Mutations in a nanobody designed against an HTH hxlR-type domain-containing protein

The target was an HTH hxlR-type domain-containing protein, with the sequence: MGIETQSQVHRSIDPAAADAIFQTLSARWVLHILVALSKDDLRFTCLRREIPSISANVLTVRLRELEAACLVSRTTSPPPDSYQLYGLGPLAHGLRPALQHLEQWRIQLGVFGKT

The starting nanobody, numbered sequentially along its chain, was: QVQLVESGGGSVQAGGSLRLSCAASGNTSRIYEMGWFRQAPGKEREGVAALVTGLRITYYADSVKGRFTVSLDNAKNTVYLQMNSLKPEDTALYYCAALLSFSGNEYVLPEEYDYWGQGTQVTVSA

Backbone model:
Amino acid sequence: MGIETQSQVHRSIDPAAADAIFQTLSARWVLHILVALSKDDLRFTCLRREIPSISANVLTVRLRELEAACLVSRTTSPPPDSYQLYGLGPLAHGLRPALQHLEQWRIQLGVFGKT
Amino acid sequence: QVQLVESGGGSVQAGGSLRLSCAASGNTSRIYEMGWFRQAPGKEREGVAALVTGLRITYYADSVKGRFTVSLDNAKNTVYLQMNSLKPEDTALYYCAALLSFSGNEYVLPEEYDYWGQGTQVTVSA
Repeated sequence: MGIETQSQVHRSIDPAAADAIFQTLSARWVLHILVALSKDDLRFTCLRREIPSISANVLTVRLRELEAACLVSRTTSPPPDSYQLYGLGPLAHGLRPALQHLEQWRIQLGVFGKT
Repeated sequence: QVQLVESGGGSVQAGGSLRLSCAASGNTSRIYEMGWFRQAPGKEREGVAALVTGLRITYYADSVKGRFTVSLDNAKNTVYLQMNSLKPEDTALYYCAALLSFSGNEYVLPEEYDYWGQGTQVTVSA
């Protein structure tokens, strides 16, 4: 008898929900953005520097989409030097170790670092 | 800090419907999951439904599947529990709760949740 688990609510993901998660993560530039943010919270201009091939318009759209999906969060530093920082959102915090491992793998191979 | 305020409880006859609301305020952008729990007199608090924010993944207790629906209105920071085909055994004090940091548990457990509302009473008469 699972007394500790008297709750009848099981967190099982149906296949459609699992596919939607992967489709979101595989959209263009999303992995680049999440990997960059896994290392540090960054301003918009710093993100562009981390991803030189992305246009400002595309980055803006992607960040809005990722904020809506709770994969990215935006915070404002306190006054007097108020500025916007992007970081990983609550749905992506558990992903941080995997994102960092992917970045380490990329660096070791040199393949992604030549872009 | 997150504050949660439930509303929408009341009395209804068996077969009726109620819609509970949970208004969240404060630092709501950090919430991973919202949950609905209930506690009947003499019983332990049990999970009813949960919703993972962002992706809108939902989970339900077997006893309420097909009758209850949890949903989220991000614009209002409000989570709803639509309760249809209510039964006397659904009578309980219903709580809304927020989970900030998910630790991988297979089941939705009250002890995981960080912030709680005060509860709203639902009474279903035969």

All structures and effects described here were computed, and none was measured by experiment.

Round 1 tested Y107L in CDR3 of the binder, where the tyrosine lay against target H10 and made a backbone hydrogen bond to target R11. The main finding was that Y107L weakened the predicted interaction, and the starting design remained the running best. The variant could not be placed reliably on the target. An aromatic ring may have suited the neighbouring histidine better than a branched aliphatic side chain did.

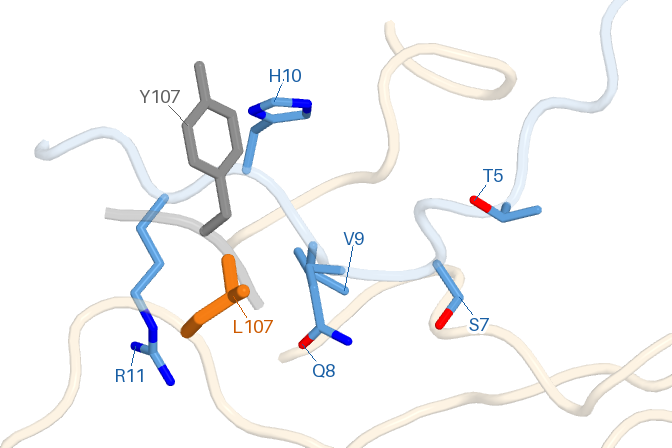
Y107L beside target residues including H10 and R11, with the old side chain in gray, the new one in orange and the target in blue. These views use one predicted model apiece and draw its polar contacts as dashes; the description keeps to bonds found in a majority of the models.

Round 2 introduced T53F in CDR2, replacing a threonine that only grazed target C70. The predicted change in binding was an increase, and T53F was carried forward. The phenylalanine brushed target L91 as well as C70. A larger nonpolar side chain plausibly suited these hydrophobic neighbours, although such light contacts explained the gain only in part.

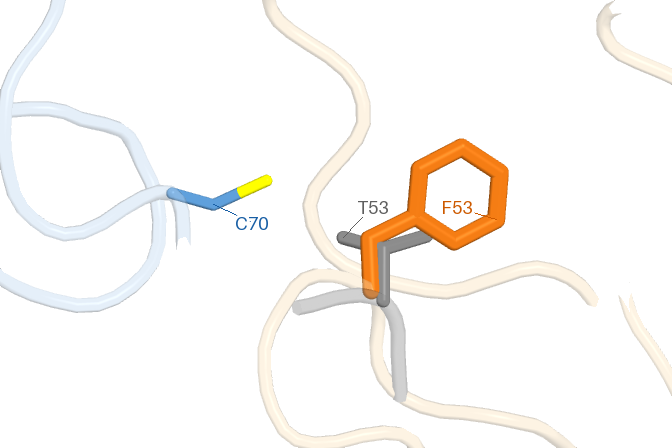
T53F beside target C70.

Round 3 tested N105S in CDR3, where the asparagine made a backbone hydrogen bond to target R11. Relative to the running best, the variant was predicted to bind about equally well, and it was not kept. The serine preserved the backbone bond and added a further hydrogen bond to R11. The added bond apparently brought little, perhaps because polar groups must give up bonds to water in order to pair.

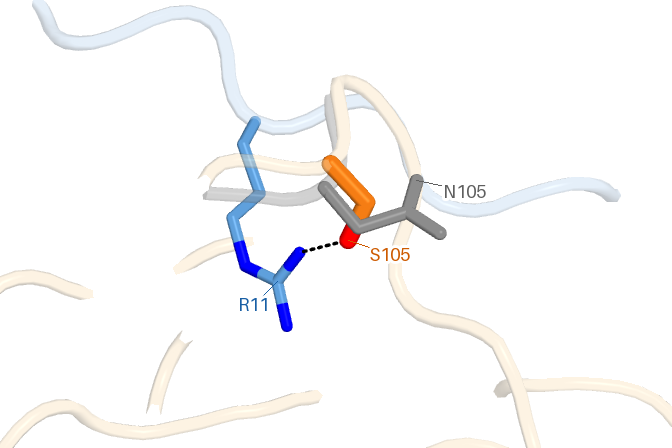
N105S beside target R11.

Round 4 combined E33D+Y107E+V108H+Y113D. In CDR1, E33 formed a salt bridge with target R11. In CDR3, Y107 contacted target H10 and R11, V108 paired its backbone with target V9 while resting against V9 and R11, and Y113 lightly touched R11. Together the mutations greatly weakened the predicted interaction and were discarded. No dependable binding arrangement emerged. Shortening the acid at position 33 and placing polar side chains at 107 and 108 may have loosened the hold on the target's N-terminal segment, but the effects could not be separated.

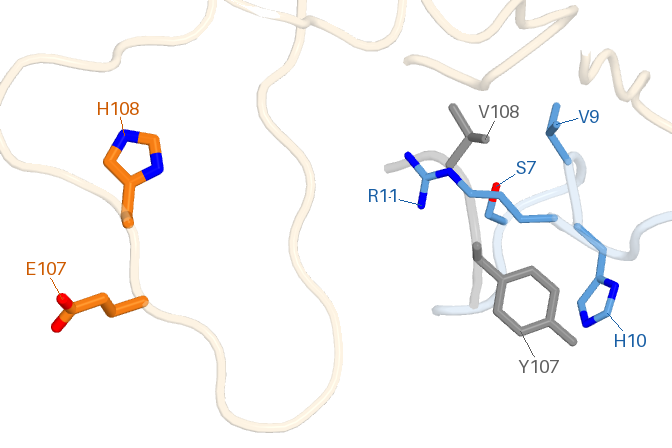
Y107E and V108H near target V9, H10 and R11, with the variant laid onto the earlier design's pose.

Round 5 combined I31K+Y32F+G54T+Y59D. In CDR1, I31 grazed target P90, and Y32 rested on target P90 and L91. In CDR2, G54 lay at the edge of target A68, A69 and C70, and Y59 leaned on target R11. The computed effect on binding was a large decrease, and the set was dropped. The complex could not be modelled with confidence. Crowding where the glycine had been and loss of the ring at position 59 were both possible causes, though neither was isolated.

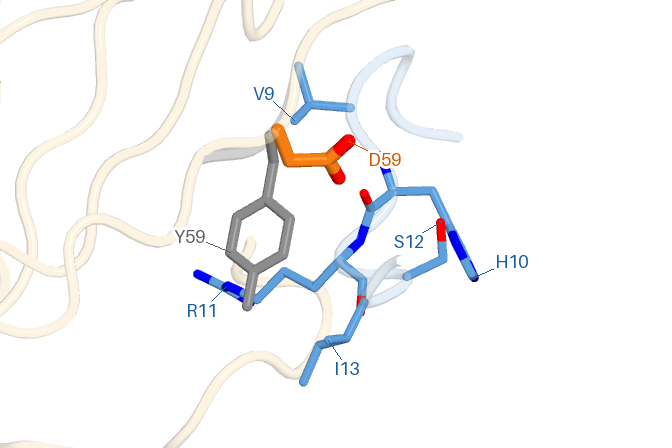
Y59D near target R11 and S12, with the variant laid onto the earlier design's pose.

Round 6 tested S29L in CDR1, at a serine in only marginal contact with target P90. Compared with the running best, S29L gave a poorer predicted binder and was not retained. Its position on the target was uncertain, and the serine's slight contact did not explain the loss.

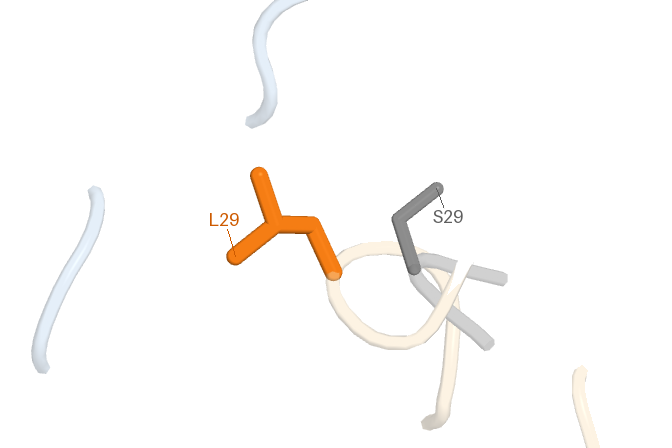
S29L, with no target residue close enough to be drawn.

Round 7 introduced L55F in CDR2, where the leucine sat against target I21 and L91. The key result was that L55F greatly strengthened the predicted interaction, and it joined T53F in the running best. The phenylalanine kept the leucine's partners and also reached target A20, T24, A69 and L71, while binder I57 lost its contact with target I21. These target residues formed a largely nonpolar pocket, which the broad, flat ring probably filled more completely than leucine had.

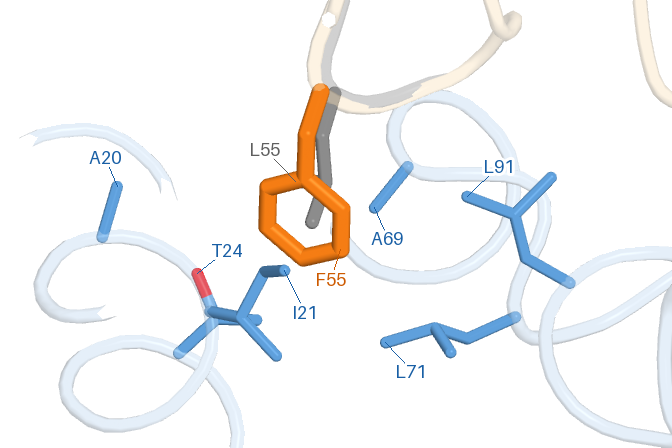
L55F among target A20, I21, T24, A69, L71 and L91.

Round 8 tested Y59L in CDR2, where the tyrosine lay across target R11 and S12. Predicted binding decreased, so the tyrosine stayed. The leucine still touched R11 but no longer S12, and R11 also lost its backbone hydrogen bond with binder N105 and its salt bridge with binder E112. The ring may have helped to hold the arginine where these CDR3 residues could reach it.

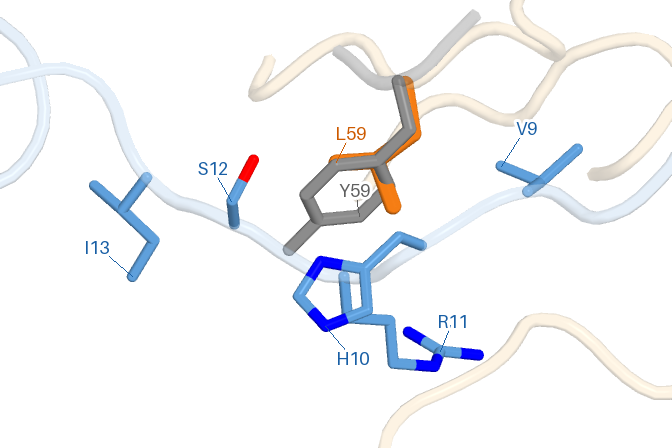
Y59L beside the target segment from V9 to I13.

Round 9 tested Y59R, replacing the same tyrosine over target R11 and S12. Relative to the running best, Y59R made the nanobody a far poorer predicted binder, and it was rejected. The new arginine lay against R11, bringing like charges together, and binder I57 lost contact with target I13. Electrostatic repulsion was the likely cause.

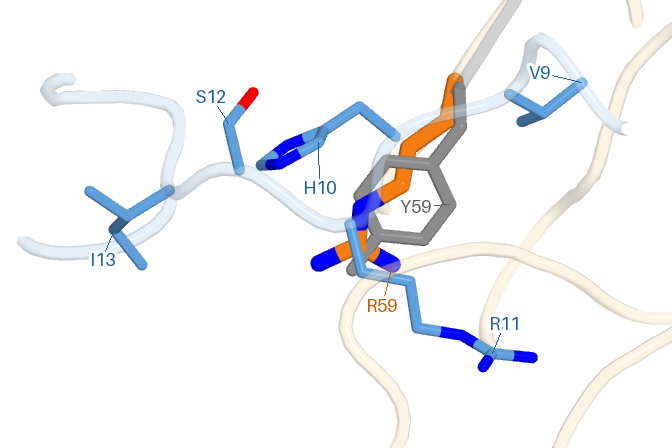
Y59R beside target R11, S12 and their neighbours.

Round 10 tested Y59W, placing a larger ring at the site contacting target R11 and S12. In the prediction, this mutation sharply weakened the interaction, and it was not kept. The tryptophan packed against target H10 and R11 and donated a hydrogen bond to the backbone of S12. These seemingly reasonable contacts did not account for the result, although the bulky indole may have fitted awkwardly beside the arginine.

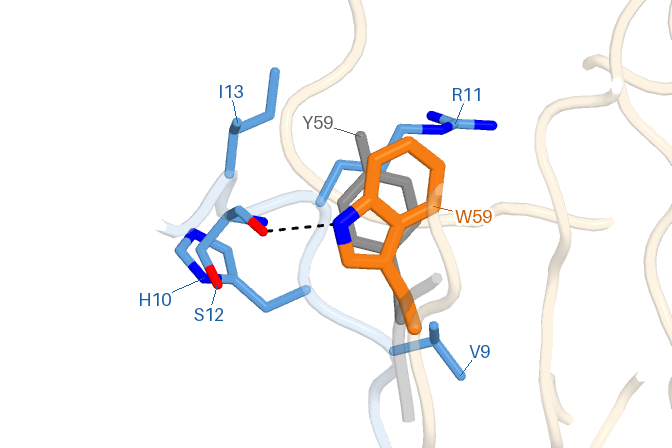
Y59W beside target H10, R11 and S12.

Round 11 tested V108D in CDR3, where the valine shared a backbone hydrogen bond with target V9 and nestled against V9 and R11. The predicted change in binding was a large decrease, and the valine was retained. No reliable bound structure was obtained. Although aspartate could in principle attract R11, it probably removed nonpolar packing that supported the backbone pairing, and its charge would be costly to bury against V9.

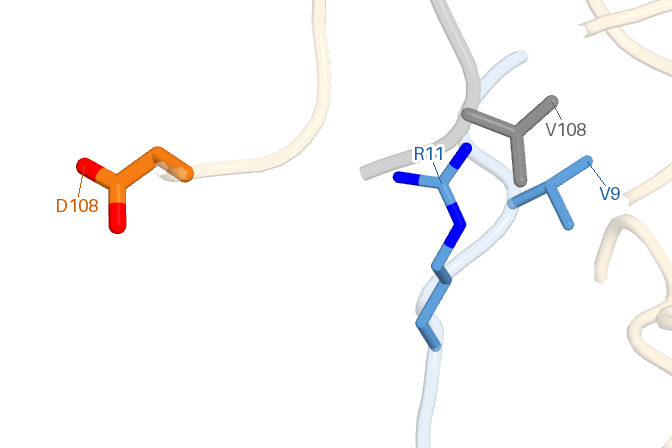
V108D near target V9 and R11, with the variant laid onto the earlier design's pose.

Round 12 combined S29L+Y107L+E112D+Y113H. Binder S29 grazed target P90, while Y107 lay against target Q8 and H10 and made a backbone hydrogen bond to target R11. Binder E112 formed a salt bridge with that arginine, which Y113 also brushed. Against the running best, the variant was a much poorer predicted binder and was set aside. L29 only skimmed target R74 and P90, and L107 kept the tyrosine's contacts, but D112 and H113 had no stable target partner, and binder F55 lost target A20. The shorter acid probably could not reach R11. Since S29L and Y107L had each been unfavourable alone, the loss could not be assigned simply to the salt bridge.

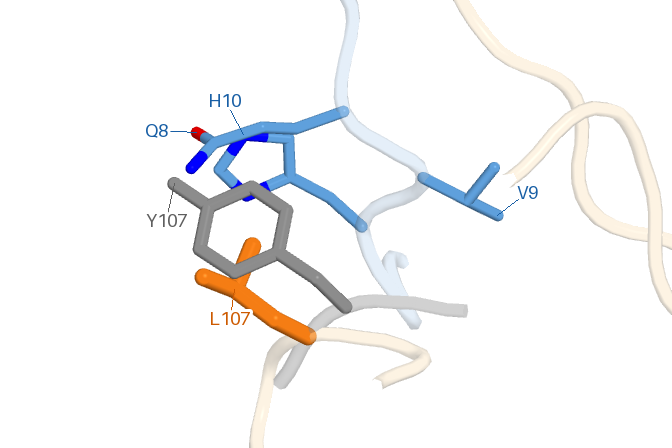
Y107L beside target Q8, V9 and H10.

Round 13 tested F55W, at the phenylalanine enclosed by target A20, I21, T24, A69, L71 and L91. The essential result was a much weaker predicted interaction, and F55 remained. The variant had no trustworthy placement on the target. The fused rings of tryptophan were probably too large for a pocket that accommodated a single ring.

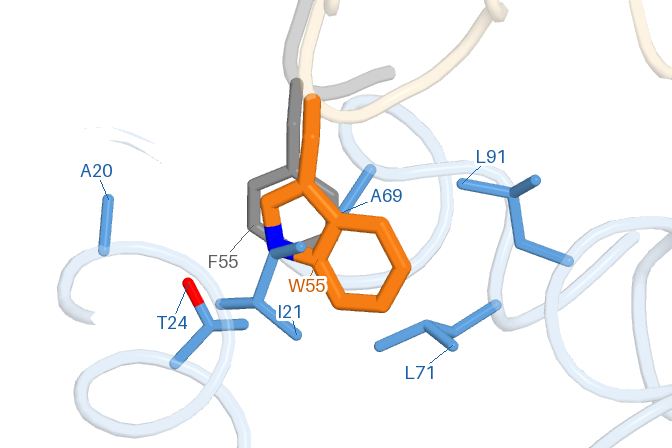
F55W among target A20, I21, T24, A69, L71 and L91.

Round 14 combined S29Y+Y32L+E106Q+Y113L. Binder S29 and Y113 lightly touched target P90 and R11, respectively, and Y32 rested on target P90 and L91. Binder E106 lay against target H10 and paired its backbone with that of R11. Computed binding fell steeply, and none of the mutations was kept. The binding geometry was left unresolved. Loss of the ring against the proline, or of the negative charge near the histidine and arginine, may have contributed.

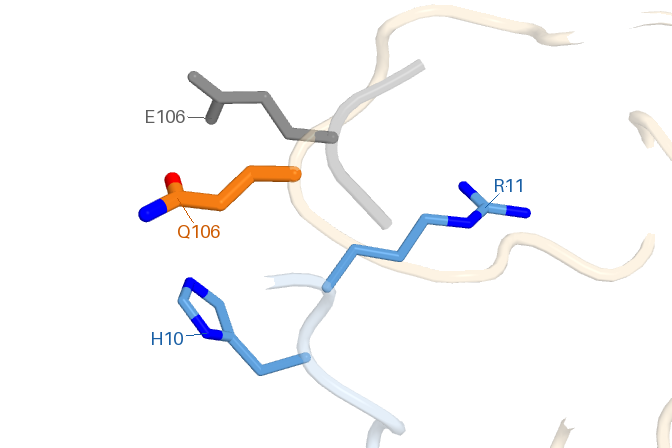
E106Q beside target H10 and R11.

Round 15 tested F53Y in CDR2, adding a hydroxyl to the ring that brushed target C70 and L91. Relative to the running best, F53Y gave a roughly equivalent predicted binder, and the phenylalanine stayed. The tyrosine kept only the light contact with C70. This peripheral position appeared to accept either ring, which suggested that touching L91 was not essential to the earlier gain from T53F.

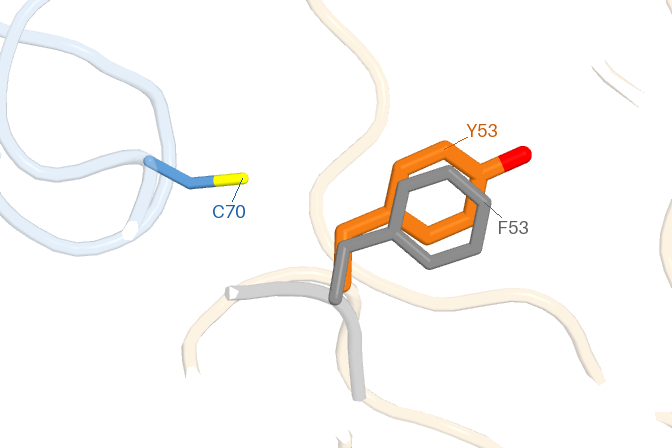
F53Y beside target C70.

Round 16 combined F55L+N105S+E106D+E112D. Binder F55 occupied the pocket around target I21 and L91, N105 and E106 made backbone hydrogen bonds to target R11, E106 also touched target H10, and E112 formed a salt bridge with R11. Overall, the set greatly weakened the modelled interaction and was discarded. L55 reached only I21 and L91, while binder I57 regained I21. The backbone bonds survived, but D106 no longer packed against H10, and D112 lost the salt bridge. Reversing the favourable L55F mutation probably explained much of the decline, with possible contributions from the shortened acids.

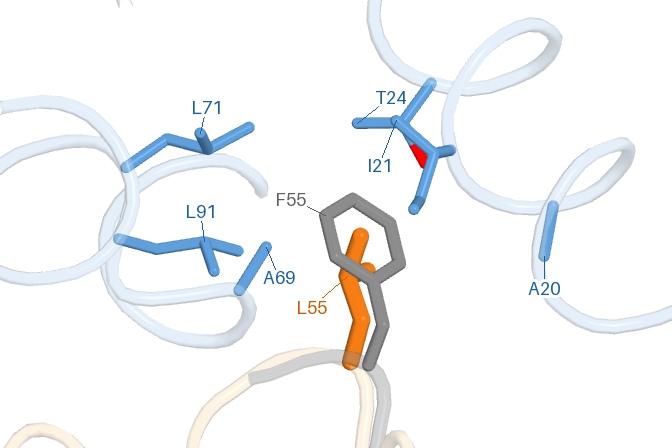
F55L among target A20, I21, T24, A69, L71 and L91.

Round 17 combined R30M+F55Y+Y59H+L99M. Binder R30 in CDR1 grazed target P90, F55 filled the nonpolar pocket, Y59 lay across target R11 and S12, and L99 in CDR3 brushed R11. The predicted change in binding was an increase, and all four mutations entered the running best. Y55 packed against target A20, I21, A69 and L91, though no longer L71, and formed a hydrogen bond to target T24. H59 stayed against R11 and hydrogen-bonded to the backbone of S12, while both methionines remained marginal contacts. Binder I57 exchanged target I13 for A17, and R11 lost its backbone bond with binder Y107 and its salt bridge with binder E112. The hydroxyl of Y55 may have suited the polar edge of the pocket, and histidine may have supplied a flat ring without the bulk of tryptophan. No single mutation could be credited, however, and Y59W had shown that a bond to S12 did not by itself ensure a gain.

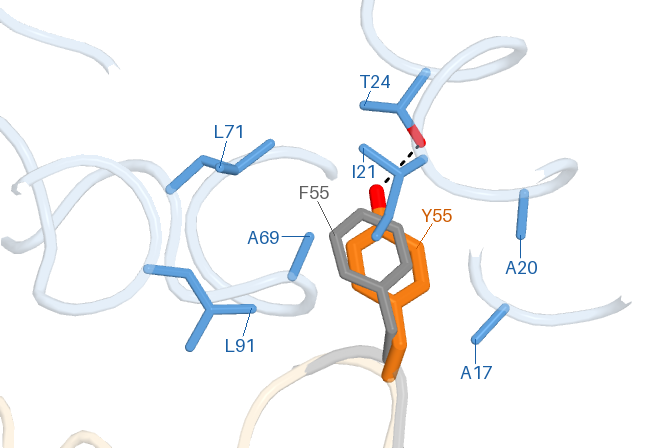
F55Y among target A17, A20, I21, T24, A69, L71 and L91.

The best design overall carried R30M+T53F+L55Y+Y59H+L99M. It was predicted to bind far better than the starting nanobody, and its interface was modelled with moderate confidence. Its sequence was: QVQLVESGGGSVQAGGSLRLSCAASGNTSMIYEMGWFRQAPGKEREGVAALVFGYRITHYADSVKGRFTVSLDNAKNTVYLQMNSLKPEDTALYYCAAMLSFSGNEYVLPEEYDYWGQGTQVTVSA

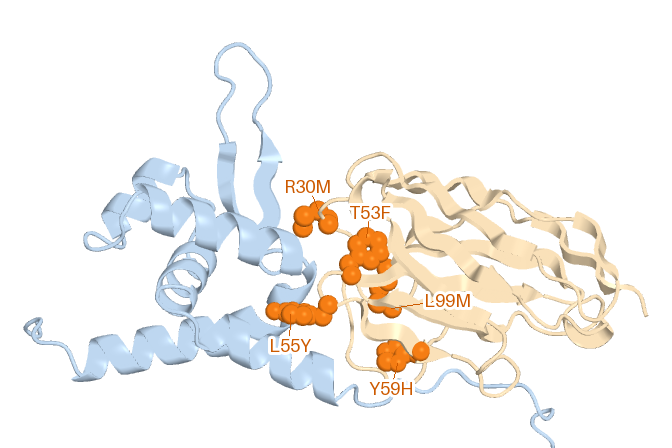
The whole final complex, with the target in pale blue, the binder in pale orange and the side chains that differ from the start as orange spheres.

Taken together, the predictions favoured a binder that engaged two parts of this target. The first was the largely nonpolar pocket around target A20, I21, A69 and L91, which called for a single aromatic ring at binder position 55. Phenylalanine gave the clearest individual gain, and tyrosine, tested only in combination, added a hydrogen bond to target T24. Leucine appeared too small and tryptophan too large. Nearby, an aromatic residue was preferred to threonine at binder position 53, and binder Y32 covered target P90 and L91.

The second was the target segment from Q8 to S12, centred on R11. Here the favoured designs kept binder E33 for a salt bridge, F102 for packing against the arginine, and the backbone hydrogen bonds of N105, E106 and V108. They also kept an aromatic residue at binder position 107, nonpolar valine at 108, and a ring of modest size, tyrosine or histidine, at 59. The salt bridge from binder E112 was absent from the best design and so appeared dispensable in that setting. The predictions argued against leucine, tryptophan or a positively charged arginine at position 59, an acid at 108, and leucine at 29 or 107, and they did not reward an extra hydrogen bond for its own sake.